# Nanobody variants against an ACB domain-containing protein

The target was an ACB domain-containing protein from Ecdysozoa.

Target sequence: MAFEEAADKVKKLKTSPNNDELLELYALYKQGTVGDNNTAKPGMLDMKGKAKWSAWDGKKGTPQAKAKELYIAKVDELVGKYGLQ

Starting nanobody, numbered sequentially along its chain: EVQLVESGGGLVQPGGSLRLSCAASGFSFSVIYNIGWVRRAPGKGEELVARIETILDITSYADSVKGRFTISADISKNTAYLQMNSLRVEDTAVYYCARGRLGRRLTAGGFDYWGQGTLVTVSS

Co-folded model of the target and the binder:
Amino acid sequence: MAFEEAADKVKKLKTSPNNDELLELYALYKQGTVGDNNTAKPGMLDMKGKAKWSAWDGKKGTPQAKAKELYIAKVDELVGKYGLQ
Amino acid sequence: EVQLVESGGGLVQPGGSLRLSCAASGFSFSVIYNIGWVRRAPGKGEELVARIETILDITSYADSVKGRFTISADISKNTAYLQMNSLRVEDTAVYYCARGRLGRRLTAGGFDYWGQGTLVTVSS
């Protein structure tokens, strides 16, 4: 409920999050829904994939429930920063 | 040199469907951008109806089209799409494909490059 509600709020932000904010949201979302990154590092030519992989990998060791809490907190921060539509 | 070329507009009856395409050149969808569809109906202002963010494929929709329209992007073809289902008369507008940087407001004003537009007419 709260986690899914936070994910919905991201879609309604009045301002598009910047690159660092998007990668943090992605990393926490993946850590919360999948857990530790267990995938192979993308090839050198896949810059978008490398950034996403590295962000998720940096959350390794965070329990899924905690990652969901951190995701919710990050979304609340962005809602305060940017507002909702 | 940045160009966005829309196609797929036309005349359709209420309840029908159309798929709009936006072919981009002069930049790559593999770089970080918002790609959006903005519509302008006669006598009305501009409305951002859908956008997709190219890193995480995060999508946003205006309440007026939510559940009926779907935005997507094919990075390999450098092309964005707007699938429009369950069309209504009030969807009649010129639809523009647009590109904006991250960190900008999600309104028409947050987009810095625009295509020529494609007309969608929903009428009996």

All structures and binding effects here were predicted from computer models of the complex, and none was measured.

## The CDR loops around target S16 and K48

Round 1 made the substitutions D57->G + G103->A + L106->P in the starting nanobody, which was the first reference, or best design so far. D57 in CDR2 had no stable contact with the target. In CDR3, G103 and L106 formed backbone-to-backbone hydrogen bonds with target S16 and K14, respectively, and L106 also lay against target K14, T15 and S16.

The variant was predicted to bind far worse and was dropped. It could not be placed reliably on the target. Proline lacks a backbone NH and alanine is less flexible than glycine, so either might have disturbed the pairing with the target loop.

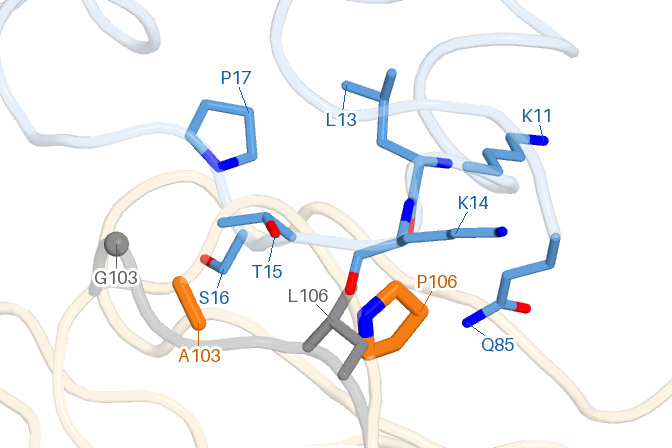
L106->P and G103->A laid onto the reference pose near target K14, T15, S16 and P17, with old side chains in gray, new ones in orange and target residues in blue. The close-ups each come from a single predicted structure, whose polar contacts are dashed; some don't hold up in repeat predictions, and the text doesn't count them.

Round 2 tested V31->G in CDR1, where the valine had no lasting target contact. The substitution was computed to be strongly favorable, and the variant became the reference. G31 only grazed target K48, but binder I55 gained packing against target N19. The benefit was therefore probably indirect: removing a branched side chain may have let CDR1 and the neighboring CDR2 settle more closely onto the target.

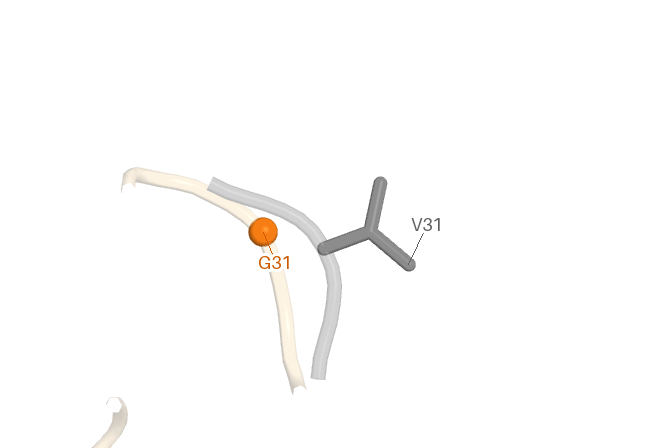
V31->G, with no target residue near enough to be drawn.

Round 3 combined S30->E + E53->I + G103->W. The backbone of S30 hydrogen-bonded to target K48, E53 rested on target L22, and G103 paired with the backbone of target S16. Predicted binding was much worse, so the reference stayed. No dependable binding geometry emerged. Tryptophan may have been too large for a place where two backbones met, although the other substitutions could also have contributed.

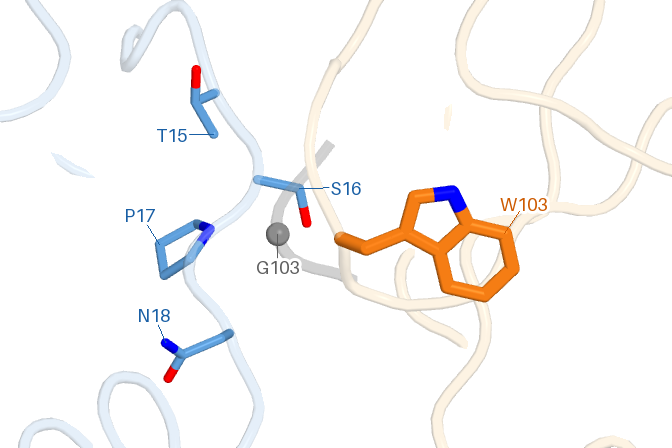
G103->W superimposed on the reference pose beside target T15, S16, P17 and N18.

In round 4, S30->T + N34->G + G103->N changed three hydrogen-bonding residues: S30 bonded to target K48, while N34 and G103 both bonded to target S16. This set was computed to be highly unfavorable and was not kept. Its contacts were too uncertain to interpret. Glycine has no counterpart to the amide of N34, and asparagine added bulk at 103, so the hold on S16 may have suffered from two sides.

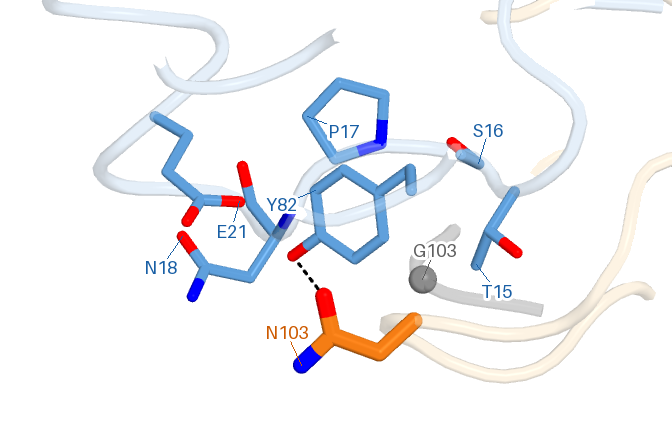
G103->N near target T15, S16, P17 and N18.

Round 5 tried S30->D + L102->H + L106->T. Besides the serine bonded to target K48, it replaced two CDR3 leucines: L102 lay on target N18 and N19, and L106 ran along target K14 to S16. The variant was predicted to bind far worse, had no trustworthy pose and was discarded. Polar residues also offer surfaces for packing, and histidine and threonine may have covered these less well than leucine.

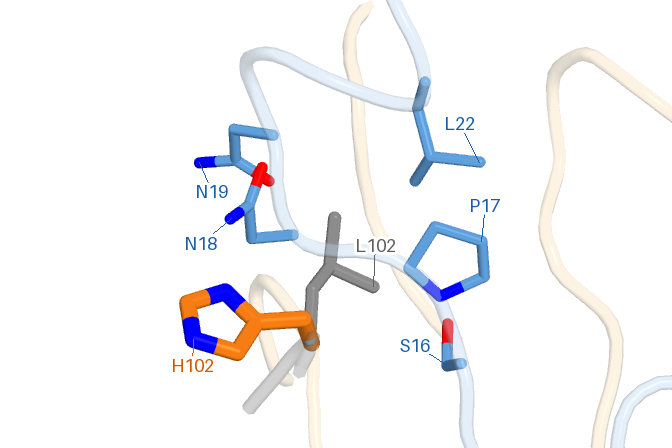
L102->H beside target N18, N19 and L22.

Round 6 introduced three charges through N34->D + L56->D + G103->K. N34 and G103 had bonded to target S16, while L56 sat against target L22, Y26 and K52. The computed effect was strongly unfavorable, leaving the reference unchanged. The model gave no clear placement. One plausible cost was stripping water from an aspartate to put it against leucine and tyrosine, but this round could not separate that from the changes near S16.

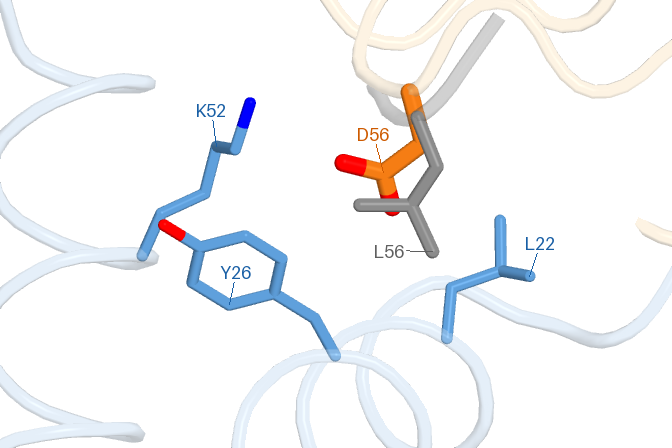
L56->D laid onto the reference pose among target L22, Y26 and K52.

## The helical surface around target L22 and the adjoining loop

Round 7 made S30->G + I32->A + I55->L. S30 had its backbone bond to target K48, and I32 brushed target N19 and K48. I55 packed against target N19, L22 and K52, with a backbone hydrogen bond to K52.

The variant was predicted to bind better, and all three substitutions entered the reference. G30 and A32 made only light contact, with target K48 and N19 respectively, while L55 nestled against target L22, L23, K48 and K52. In CDR3, L102 gained packing on target L22, G103 added a backbone bond with target P17, and R105 no longer sat near the like charge of target K14. Leucine branches farther from the backbone than isoleucine, which may have suited this helical surface, though the smaller CDR1 residues could have shared the credit.

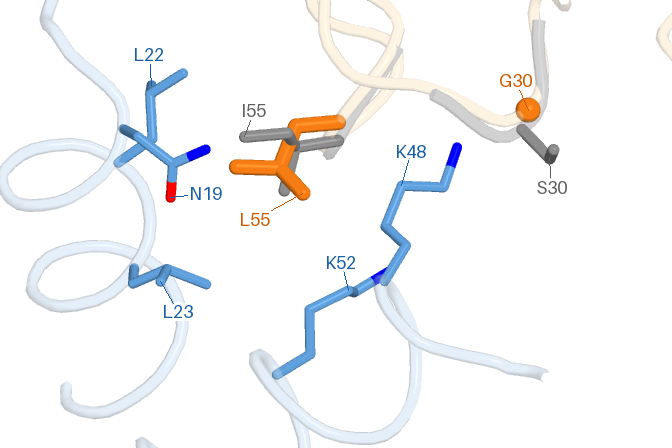
I55->L and S30->G with target N19, L22, L23, K48 and K52.

Round 8 tested G31->T + A32->I + G103->S. G31 and A32 lightly touched target K48 and N19, respectively, and G103 paired with the backbones of target S16 and P17. The combination was computed to be unfavorable and was set aside. T31 had no steady contact, I32 still brushed N19, and S103 kept the bond to S16 but lost the one to P17. Even a small side chain at 103 may have shifted the pairing, and threonine brought a valine-like branch back to position 31.

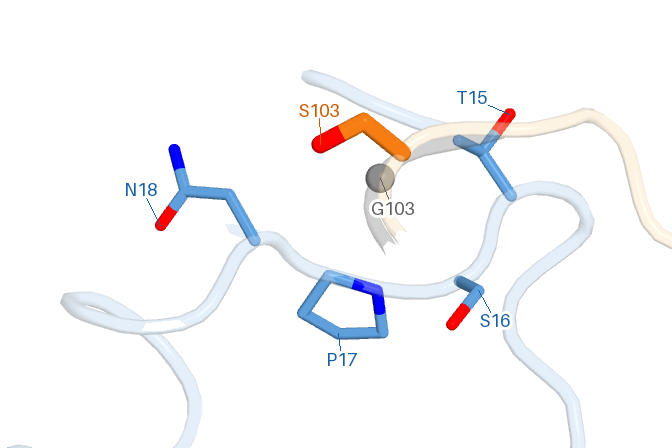
G103->S alongside target T15, S16, P17 and N18.

Round 9 paired N34->G + L56->Q, replacing a residue that hydrogen-bonded to target S16 and one that lay against target L22, Y26 and K52. Binding was predicted to be much worse, and the reference stood. No reliable complex was obtained. Losing the amide at 34, putting a polar group on the hydrophobic patch at 56, or both, could have been responsible.

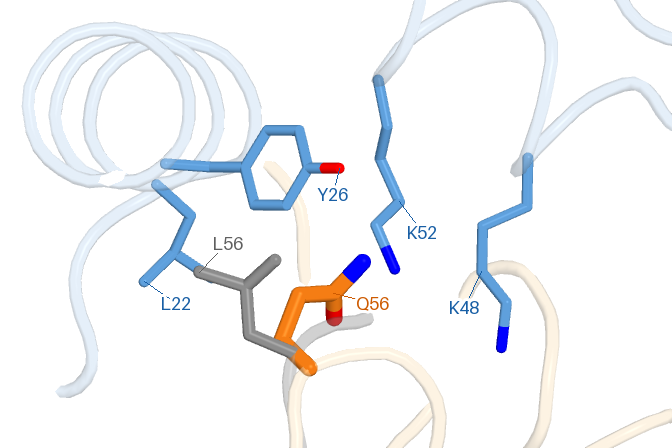
L56->Q overlaid on the reference pose near target L22, Y26, K48 and K52.

Round 10 made the single substitution L102->I, at a leucine packed against target N18, N19 and L22. It was computed to be highly unfavorable and was not carried forward. I102 retained N19 and L22 but lost N18. The hydrogen bonds from binder G103 to target P17 and from binder S60 to the backbone of target K11 also disappeared. Since the two side chains are isomers, shape was the likely cause: a branch next to the backbone may have displaced CDR3 and tilted the wider interface.

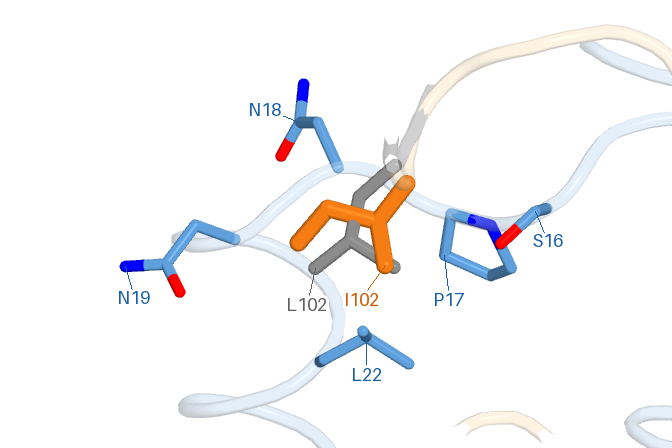
L102->I with target S16, P17, N18, N19 and L22.

In round 11, L102->D + R104->F changed the same leucine along with R104, whose backbone paired with that of target S16. This variant was predicted to bind far worse and was rejected. Its position on the target was uncertain. A short, charged aspartate was probably a poor replacement for leucine beside target L22, while the effect of the phenylalanine remained unknown.

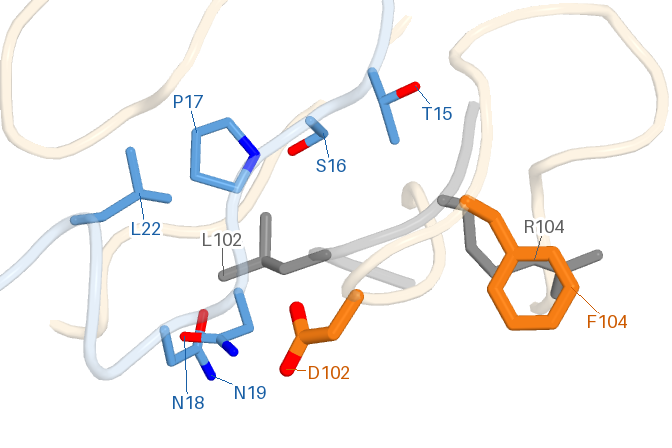
L102->D and R104->F near target S16, N18, N19 and L22.

Round 12 tried E53->D + G103->S. E53 had leaned on target L22, and G103 had bonded to target S16 and P17. The pair was computed to be strongly unfavorable, yielded no convincing pose and was dropped. Serine at 103 had been compatible with a defined pose in round 8, which cast some suspicion on E53->D. Glutamate can pack through its nonpolar stem, and aspartate is one methylene shorter.

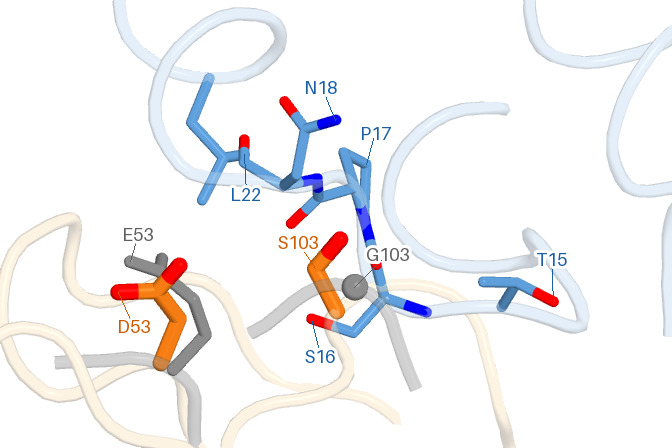
G103->S and E53->D laid onto the reference pose by target S16, P17 and L22.

Round 13 combined G31->K + R51->K + G103->Y. G31 grazed target K48, R51 grazed target S16, and G103 paired with target S16 and P17. Much worse binding was predicted, so the reference was retained. The new contacts could not be assigned with confidence. Tyrosine may have crowded the target loop, and lysine at 31 may have brought a positive charge too near target K48.

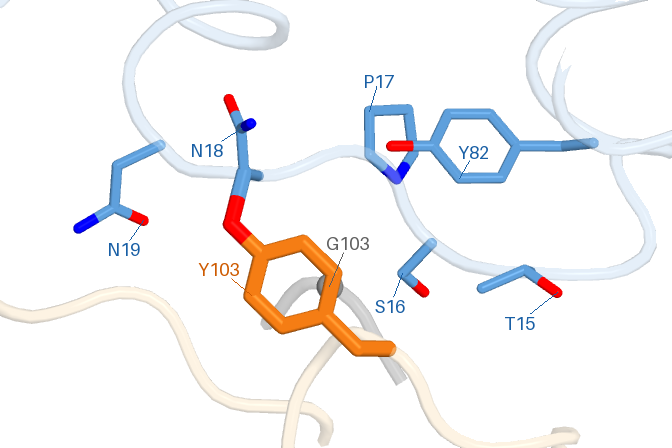
G103->Y near target S16, P17, N18 and Y82.

## CDR2 and the loops on either side

Round 14 made L56->I + T59->Y. L56 lay against target L22, Y26 and K52, whereas T59 only skimmed target K11. The pair was computed to be favorable and was carried into the reference.

I56 kept L22 and Y26 but no longer packed against K52, and Y59 still only skimmed K11. The gains appeared nearby: binder L55 packed against target N19, binder I58 against target V10, and binder S60 exchanged its hydrogen bond to target K11 for packing. This suggested a small repositioning of CDR2, which either substitution could have caused.

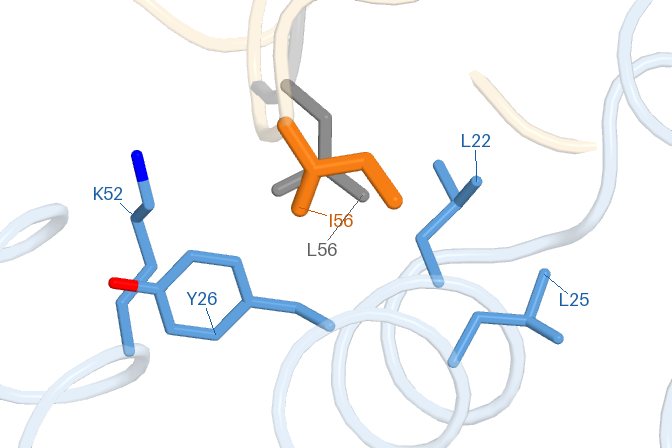
L56->I among target L22, L25, Y26 and K52.

Round 15 tested G31->R + L55->E. G31 had only marginal contact with target K48, while L55 packed against target N19, L22, L23 and K48 and made a backbone hydrogen bond to target K52. The variant was predicted to bind far worse and was not kept. R31 found no stable partner, E55 only brushed the residues that leucine had engaged, and binder G103 lost its bond to target P17. Despite the nearby lysines, this site appeared to favor nonpolar packing over an opposite charge, although the arginine may have added to the loss.

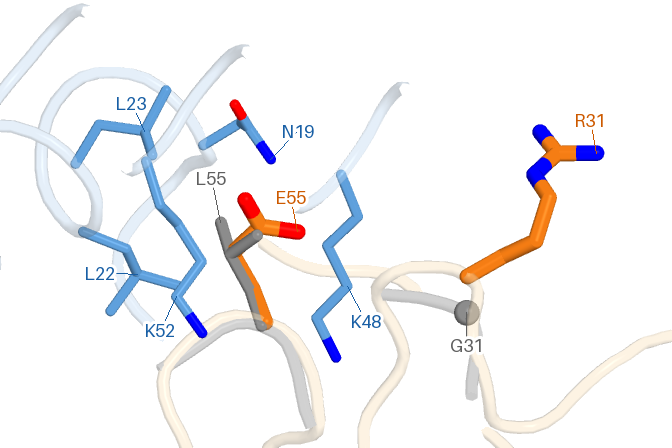
L55->E and G31->R with target N19, L22, L23, K48 and K52.

Round 16 changed three consecutive residues through T54->W + L55->Y + I56->V. The backbone of T54 bonded to target K48, L55 occupied the site by target L22 and L23, and I56 rested on target L22 and Y26. The computed result was highly unfavorable, and the reference stayed. No well-defined pose was found. Two adjacent aromatic rings may have overfilled the space, while valine offered less surface for packing.

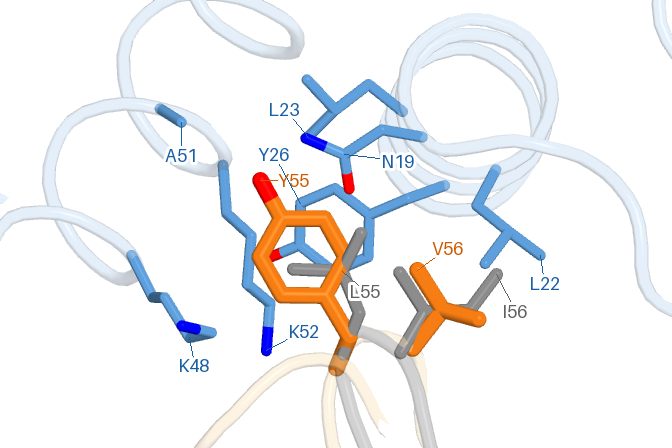
L55->Y and I56->V near target L22, L23, Y26, K48 and K52.

Round 17 tried L55->I + T107->Y. L55 packed against target N19, L22, L23 and K48, and T107 in CDR3 had no persistent contact. Predicted binding was much worse, and neither substitution was retained. I55 kept most of the leucine's contacts but missed L23, and binder G103 lost its bond to target P17. Because Y107 also lacked a steady contact, the shape at 55 was the likelier cause, though an indirect effect of tyrosine on CDR3 could not be excluded.

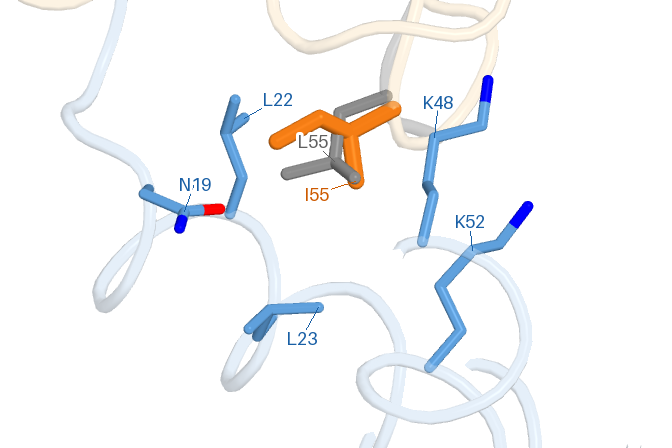
L55->I beside target N19, L22, L23, K48 and K52.

Round 18 made G103->S + L106->F in CDR3. G103 paired with target S16 and P17, and L106 bonded to the backbone of target K14 while lying along K14 to S16. The pair was computed to be strongly unfavorable and was discarded. With no reliable placement, the reason was uncertain, but a rigid ring at 106 and a side chain at 103 may have held the two backbones apart.

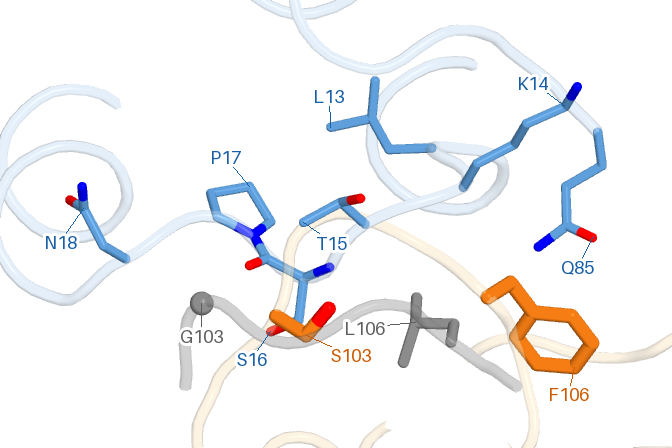
L106->F and G103->S superimposed on the reference pose along target K14, T15, S16 and P17.

Round 19 swapped two neighbors with L55->I + I56->L. L55 lay against target N19, L22, L23 and K48, and I56 against target L22 and Y26. The swapped variant was predicted to bind far worse, so the reference held. I55 packed against N19, L22 and K52 but not L23 or K48, while L56 kept L22 and Y26. Binder I58 and S60 lost their packing on target V10 and K11, respectively. Composition had not changed, which pointed to where each side chain branched.

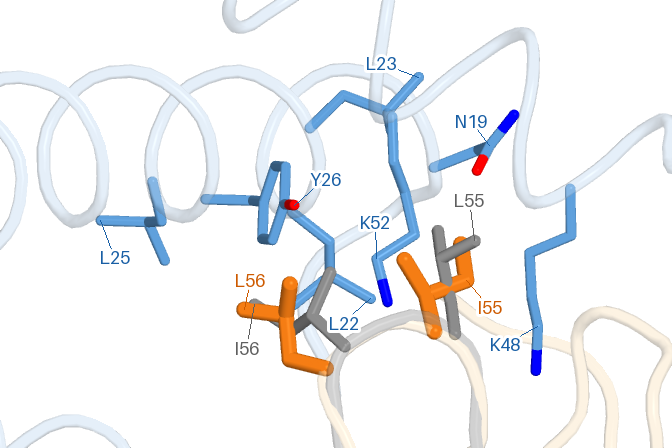
L55->I and I56->L with target N19, L22, L23, Y26, K48 and K52.

## The interface as a whole

The best design was the reference from round 14. It carried S30->G + V31->G + I32->A + I55->L + L56->I + T59->Y and was predicted to bind far better than the start, with a confidently modelled interface.

Final sequence: EVQLVESGGGLVQPGGSLRLSCAASGFSFGGAYNIGWVRRAPGKGEELVARIETLIDIYSYADSVKGRFTISADISKNTAYLQMNSLRVEDTAVYYCARGRLGRRLTAGGFDYWGQGTLVTVSS

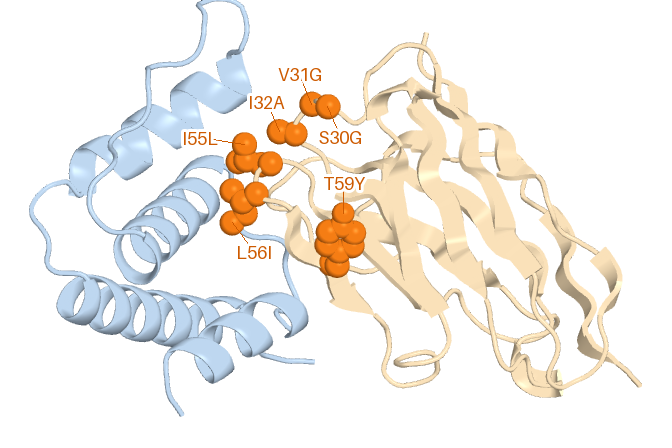
The whole final complex, with the target in pale blue, the binder in pale orange and side chains that differ from the start as orange spheres.

On the target's helices, the predictions favored precisely shaped aliphatic side chains. Leucine at binder 55 reached target L23, which isoleucine never packed against, and leucine at binder 102 covered target N18, N19 and L22. Isoleucine or leucine at binder 56 covered target L22 and Y26, and binder E53, I58 and S60 extended the packing over target L22, V10 and K11.

Along the target loop from K14 to P17, the predictions favored close backbone pairing through binder G103, R104 and L106, with binder N34 hydrogen-bonding to target S16. Target K48 and K52 were likewise held by the binder's backbone, at G30, T54 and L55, and small residues were preferred at binder positions 30 to 32.

The predictions argued against any side chain at binder 103, charged or polar replacements at 55, 56 and 102, aromatic bulk at 54 and 55, and treating isoleucine as interchangeable with leucine. Only the preferences for glycine over valine at 31 and leucine over isoleucine at 102 were tested alone; the rest were inferred from combinations.